Client: The surface this minibinder covers is a patch of helices, loops and a short strand on a Bacteroidota aminotransferase class I/II-fold pyridoxal phosphate-dependent enzyme.

The target sequence is MGDRYESHLRKLRQTLRINSLQYRRAIAEYFPAETRISQPQGGFFLWVELDKRISTVELYKMALKQGISIAPGRMFTLQNQFDNCMRLRYGLPWSDQLEHTLKTLGTLAKSLYTL

The starting binder, 66 residues long, is RIFLFFGFDKEEVLSFVERLQKSSKFRKLKKKDREKIIEFYEKLKKGEISEKEIRNFLYFIFNKLN

Folding the sequences together gives this model.
């Protein structure tokens, strides 16, 4: 029982590590060049900071029209901060559809960036 | 039809709205906006709200917290 539990945890950690790398690659390829990524301890989330001109609340609205839901940074504070940040889960299995979704999200973010 | 959720589920929305209702920013909102948030919270607890309604209401909340 305990050995199976520990084995499952190791496999889960490996899968999440691989998924994290795929998300980072796709974000680097498709999102605005200034995008920064950090990974909080103890979770399977990426904290993504876009150019300060990009509102992730507006990105949220645009992405919904494409069937995509993100977590805008404003959801994690009650202060006027994190307007250009979002949290992305990377626990979903990697797929061509997921990569296409990240590409679409990157395109939408770039559209908000244009001045 | 399938939405891809990168960021949150209904329990995280519930937690966010609970924290909001306890905050000074909530107390500073106009009465009608506070009442809408309370009504949303009650619907969310009962499961009487669609995912589309949740997403649209979050946009409303974010605009009011600016």
């Amino acid at each position: 029982m305990g050995d199976r539990y520990e084995s499952h945890l190791r496999k889960l950690r490996q899968t999440l590590r691989i998924n994290s790398l795929q998300y980072r690659r796709a974000i680097a390829e498709y999102f605005p060049a200034e995008t920064r990524i950090s990974q909080p301890q103890g979770g399977f989330f990426l904290w993504v900071e876009l150019d300060k001109r990009i509102s992730t609340v507006e990105l949220y609205k645009m992405a919904l029209k494409q069937g995509i839901s993100i977590a805008p940074g404003r959801m994690f504070t009650l202060q006027n901060q994190f307007d250009n940040c979002m949290r992305l889960r990377y626990g979903l299995p990697w797929s061509d559809q997921l990569e296409h979704t990240l590409k679409t999200l990157g395109t939408l973010a770039k559209s908000l960036y244009t001045l | 039809r399938i939405f891809l959720f990168f960021g949150f589920d209904k329990e995280e929305v519930l937690s966010f709205v609970e924290r909001l209702q306890k905050s000074s920013k909530f107390r500073k909102l106009k009465k009608k906006d506070r009442e809408k948030i309370i009504e949303f919270y009650e619907k969310l607890k009962k499961g009487e709200i669609s995912e589309k309604e949740i997403r649209n209401f979050l946009y409303f909340i974010f605009n009011k917290l600016n």

Consultant: The binder lays its N-terminal loop along the target's Gly67 to Ala71 and near Arg87 to Arg89. Its first, second and fourth helices meet the target around Tyr60, Met75 and Leu78. All structures and outcomes here come from a structural model, so they are plausible but unmeasured.

Client: Tell me what p.Phe16Ala does to affinity for the target.

Consultant: It lowers predicted affinity. Phe16, in the binder's first helix, rests against the target's Met75. Alanine probably cannot reach that nonpolar side chain, though this candidate's position on the target is uncertain.

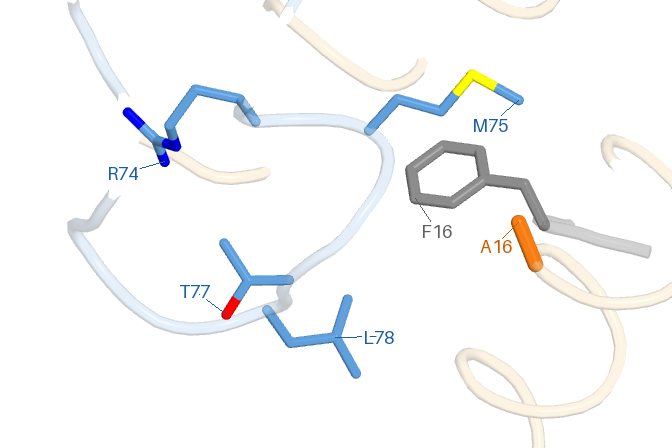
The p.Phe16Ala site near target Met75 and Leu78, with the old side chain gray, the new one orange and target residues blue. In every panel, a dashed line is a polar contact in that particular model; the discussion ignores those that don't recur across predictions.

Client: Does p.Phe3Asn make the binder–target association less stable?

Consultant: No, predicted stability is about the same. The binder's Phe3, in the N-terminal loop, lies against target Gly67. The ring seems dispensable, but the model cannot place the asparagine candidate reliably, so that reading is tentative.

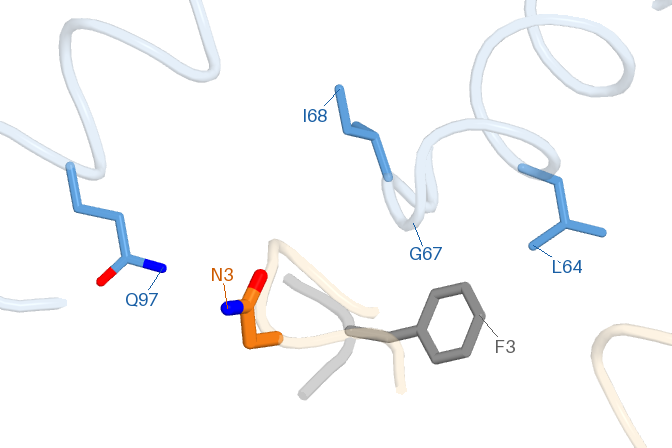
The p.Phe3Asn site with target Leu64, Gly67, Ile68 and Gln97.

Client: Characterise the binding outcome of p.Val13Thr/p.Lys25Arg.

Consultant: Essentially unchanged binding is predicted. Binder Val13 only grazes target Met75, and threonine finds no lasting partner. Lys25, in the binder's second helix, leans on target Leu78 and hydrogen-bonds to its backbone and to Asn80. Arginine loses these contacts while staying near the target's like-charged Arg74. Meanwhile, binder Phe5 replaces Phe6 against target Tyr23. The contacts do not explain why the losses cost so little.

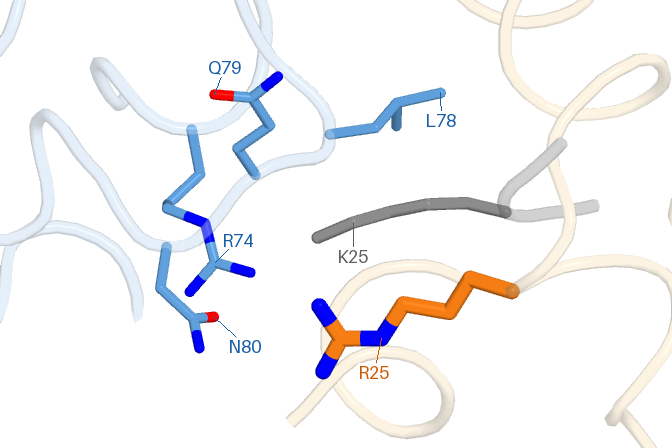
The p.Lys25Arg site with target Arg74, Leu78, Gln79 and Asn80.

Client: Tell me what p.Phe5Val/p.Arg55Lys does to affinity.

Consultant: It leaves predicted affinity about where it is. The binder's Phe5 merely brushes target Ser69 and Leu92, while valine settles against Leu92. In the binder's fourth helix, lysine keeps Arg55's backbone hydrogen bond to target Tyr60 and its contact with Leu64, but packs against Ser69 in place of Tyr60. These look like even trades.

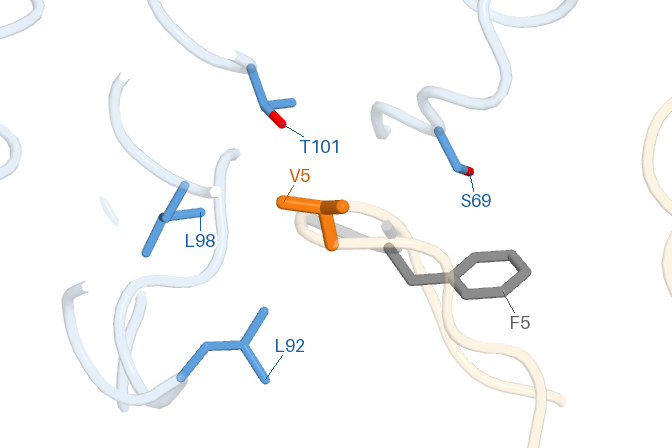
The p.Phe5Val site with target Ser69, Leu92, Leu98 and Thr101.

Client: Does p.Asn66Gln make the association less stable?

Consultant: No, modelled stability hardly moves. The binder's terminal Asn66 hydrogen-bonds to target Arg74, and the longer glutamine bonds to target Glu58 instead. An amide can both donate and accept hydrogen bonds, so one partner may simply substitute for the other.

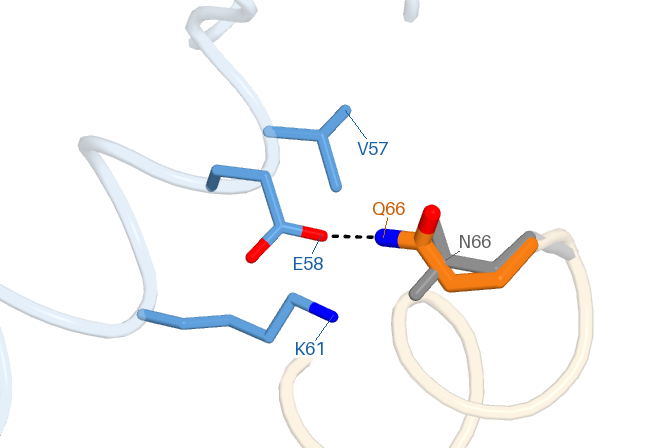
The p.Asn66Gln site with target Val57, Glu58 and Lys61, the old binder overlaid on the new pose.

Client: Characterise the binding outcome of p.Phe6Leu.

Consultant: Binding is computed to be much the same. The binder's Phe6 sits in a largely nonpolar pocket lined by target Tyr23, Ile68, Leu88, Leu98, Thr101 and Leu102, and its backbone hydrogen-bonds to those of Ser69 and Arg89. Leucine may be an adequate hydrophobic substitute, but its placement is unresolved.

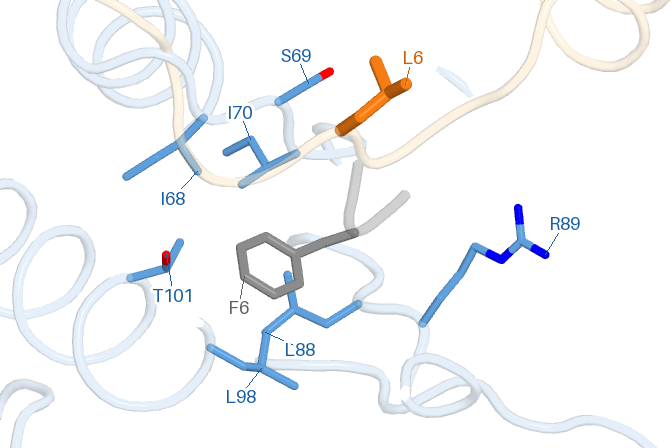
The p.Phe6Leu variant overlaid on the earlier pose, near target Ile68, Leu88 and Leu98.

Client: Tell me what p.Phe3Tyr/p.Phe6Pro does to affinity.

Consultant: Predicted affinity stays roughly level. Tyrosine adds a hydroxyl to the ring that meets target Gly67. Proline remains nonpolar, but removes both the pocket-filling ring and a backbone hydrogen-bond donor. That might seem costly, and without a trustworthy pose I cannot explain the tolerance.

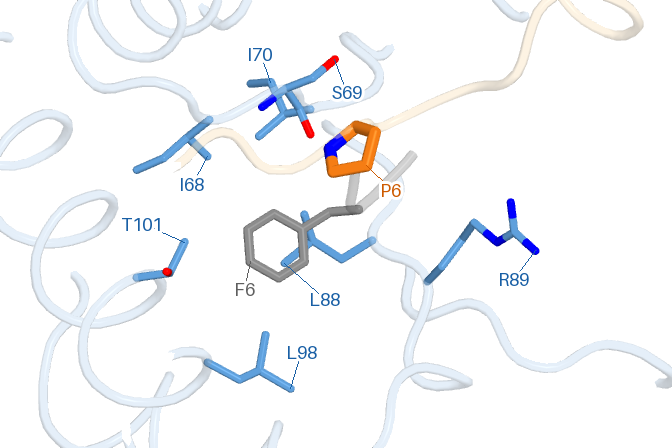
The p.Phe6Pro site overlaid on the earlier pose, near target Ser69, Leu88 and Arg89.

Client: Does p.Leu20Ser/p.Leu58Asn make the association less stable?

Consultant: Yes, it is expected to become less stable. Binder Leu20 lightly touches target Leu78, and binder Leu58 rests on target Tyr60. Polar replacements could weaken this packing or the binder's own helical core. The pose is uncertain, and neither mutation can be singled out.

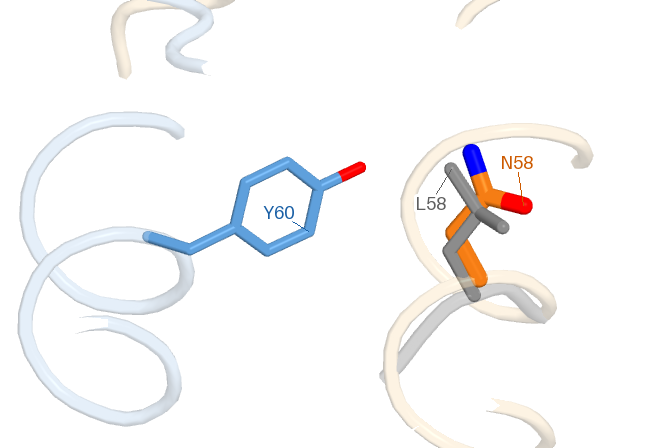
The p.Leu58Asn site overlaid on the earlier pose, beside target Tyr60.

Client: Characterise the binding outcome of p.Phe16Tyr.

Consultant: Improved binding is predicted. Tyrosine keeps phenylalanine's contact with target Met75 and also reaches Leu78. Elsewhere, binder Arg55 gains a hydrogen bond to target Ser69, and binder Tyr59 packs against target Tyr60. Taken with the alanine result, this suggests that a large ring helps cover the Met75 and Leu78 surface. This candidate becomes the parent sequence.

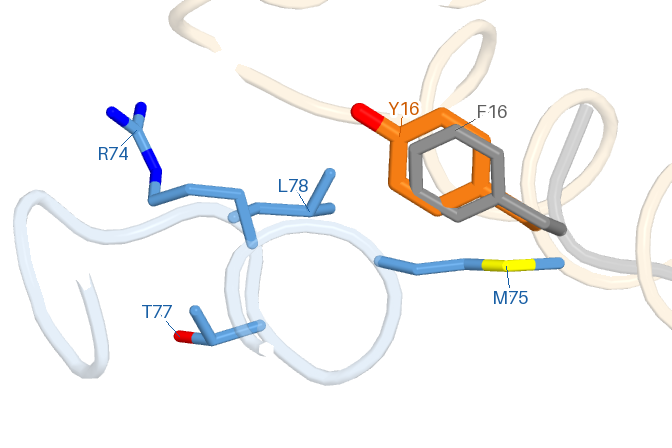
The p.Phe16Tyr site with target Arg74, Met75, Thr77 and Leu78.

Client: Tell me what p.Phe3Lys does to that parent's affinity.

Consultant: It leaves modelled affinity about the same. Phenylalanine's packing on target Gly67 gives way to a hydrogen bond between the two backbones. Such a bond needs no particular side chain, which may be why lysine is accommodated.

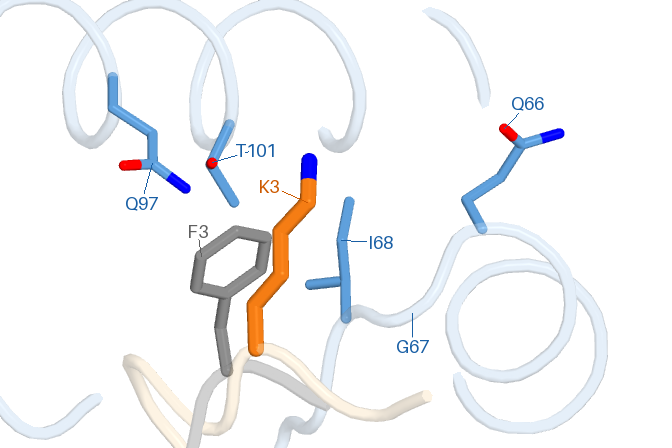
The p.Phe3Lys site with target Gln66, Gly67, Ile68 and Gln97.

Client: Does p.Phe6Gly make the association less stable?

Consultant: Yes, predicted stability falls. Glycine vacates the target's pocket and only skims Ser69, Ile70 and Arg89. Its binder neighbours suffer too: Gly7 loses a backbone bond to target Ser69, Phe8 its packing on Ile70, and Asp9 its salt bridge to Arg89. The loop probably loosens without a nonpolar anchor, and new contacts from the binder's helices do not make up for it.

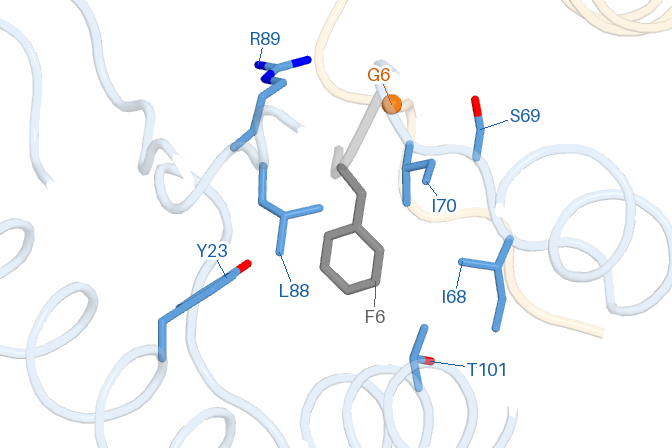
The p.Phe6Gly site with target Tyr23, Ile68, Leu88 and Arg89.

Client: Characterise the binding outcome of p.Phe6Met/p.Phe62Leu.

Consultant: Greatly improved binding is predicted. Methionine keeps the backbone bond to target Arg89, but of phenylalanine's pocket contacts it retains only Thr101. Leu62, in the binder's fourth helix, meets the same target residues as Phe62: Val57, Pro72, Arg74 and Met75. More flexible nonpolar side chains may fit with less strain, but the contacts do not account for the gain, and neither mutation can be credited alone. Both join Tyr16 in the parent sequence.

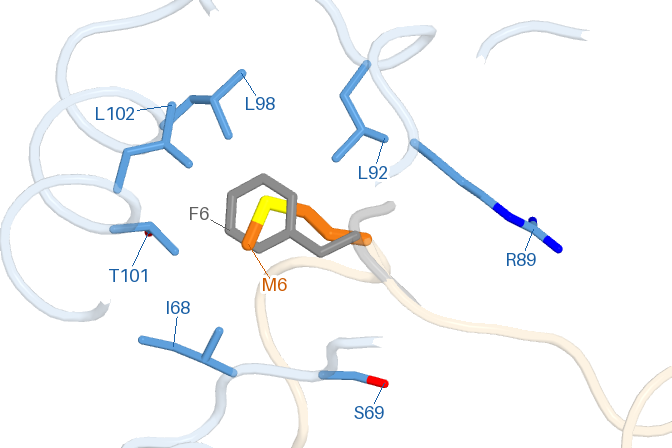
The p.Phe6Met site with target Arg89, Leu98, Thr101 and Leu102.

Client: Tell me what p.Met6Glu does to affinity.

Consultant: It lowers predicted affinity sharply. Glutamate abandons methionine's contacts with target Thr101 and Arg89, hydrogen-bonding to Ser69 and lying along Ile70 and Ala71. The pose shifts, and binder Gly7 loses its bonds to target Ser69, Arg87 and Arg89. Burying a charge in a nonpolar pocket is costly, which probably drives the rearrangement.

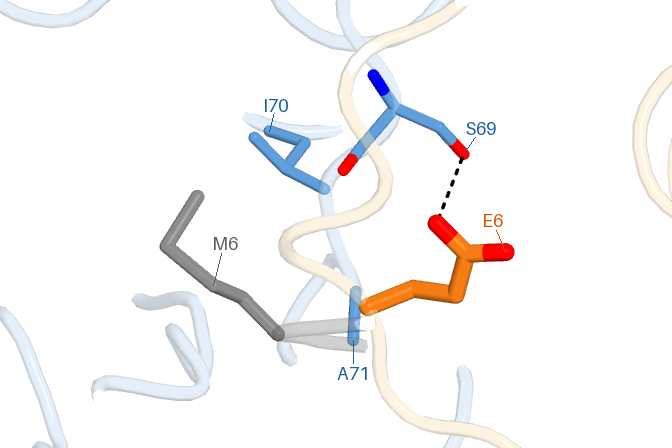
The p.Met6Glu site with target Ser69, Ile70 and Ala71, the old binder overlaid on the new pose.

Client: Does p.Phe5Gly make the association less stable?

Consultant: No, it is predicted to become more stable. Phenylalanine and glycine alike make only glancing contact with target Arg89 and Leu92. The gains are next door: binder Phe3 now packs on target Leu98 and Thr101, and binder Met6 on target Tyr23. Glycine's backbone freedom, which the earlier valine lacks, may let these neighbours settle in. The parent sequence takes on this mutation.

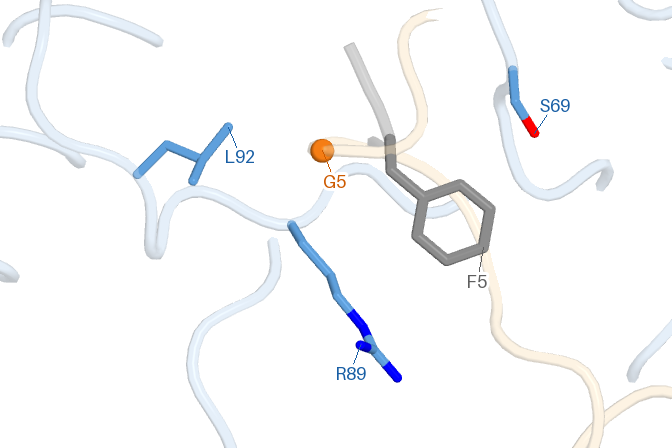
The p.Phe5Gly site with target Ser69, Arg89 and Leu92.

Client: Characterise the binding outcome of p.Lys25Leu.

Consultant: Severely impaired binding is predicted. Leucine still touches target Leu78 and removes the like charge near Arg74, but cannot form lysine's hydrogen bonds to the Leu78 backbone and Asn80. Binder Phe3 also loses its hold on target Ser69, Leu98 and Thr101. Arginine loses the same hydrogen bonds with little effect in an earlier candidate, so they may not be the whole explanation. A long, basic side chain seems to suit this site.

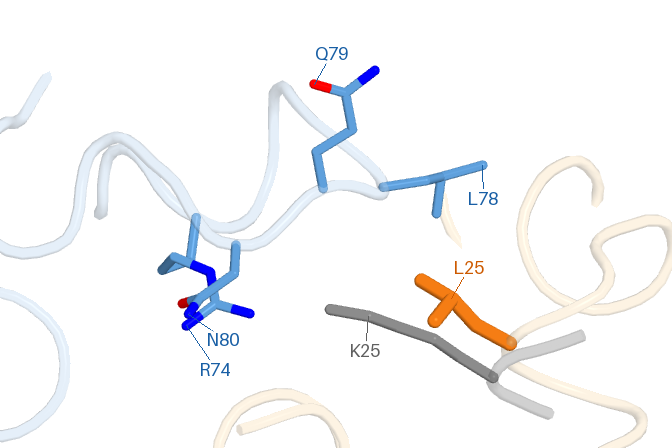
The p.Lys25Leu site with target Arg74, Leu78, Gln79 and Asn80.

Client: Tell me what p.Tyr59Phe does to affinity.

Consultant: It lowers modelled affinity greatly. The ring, in the binder's fourth helix, still lies against target Val57, Tyr60 and Lys61, but without the hydroxyl it loses its hydrogen bond and packing with target Glu58. Binder Phe3 also loses its backbone bonds to target Gly67 and Ser69. The hydroxyl may help position the whole binder.

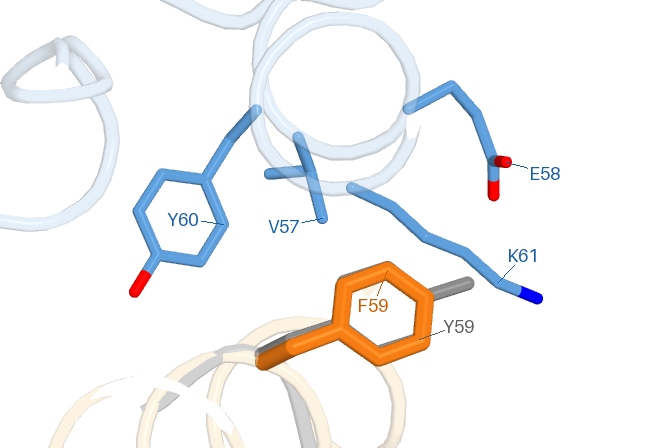
The p.Tyr59Phe site with target Val57, Glu58, Tyr60 and Lys61.

Client: Which design comes out best overall?

Consultant: The one carrying p.Phe5Gly/p.Phe6Met/p.Phe16Tyr/p.Phe62Leu. It is predicted to bind far better than the starting design, and its interface is modelled with confidence.

Its sequence is RIFLGMGFDKEEVLSYVERLQKSSKFRKLKKKDREKIIEFYEKLKKGEISEKEIRNFLYFILNKLN

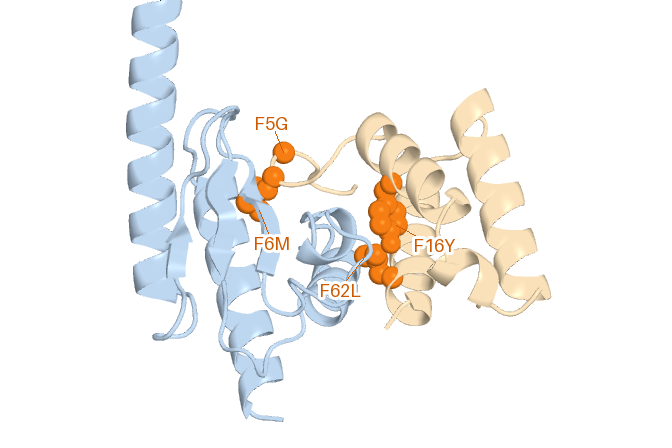
The final complex, with the target pale blue, the binder pale orange and side chains that differ from the start as orange spheres.

Client: What does this target want from a binder?

Consultant: The predictions favor a loop that pairs its backbone with the target's Gly67, Ser69 and Arg89, with glycine at binder position 5 and a nonpolar side chain at 6 for the pocket around target Tyr23 and Leu102. In the best model, binder Phe8 packs on target Tyr60, Ile70 and Met75, while binder Asp9 and Glu12 form salt bridges to the target's Arg87 and Arg89 region, though none of the three is tested by mutation.

Along the binder's helices, they favor tyrosine at 16 over target Met75 and Leu78, lysine at 25 beside target Asn80, and tyrosine at 59 to reach target Glu58. Leucine at 62 works alongside methionine at 6. Binder positions 3 and 66 look tolerant in the earlier parents, although Phe3 makes wider contact in the best design.

They argue against glycine or glutamate at 6, alanine at 16, leucine at 25, removing the hydroxyl at 59, and making 20 and 58 polar together.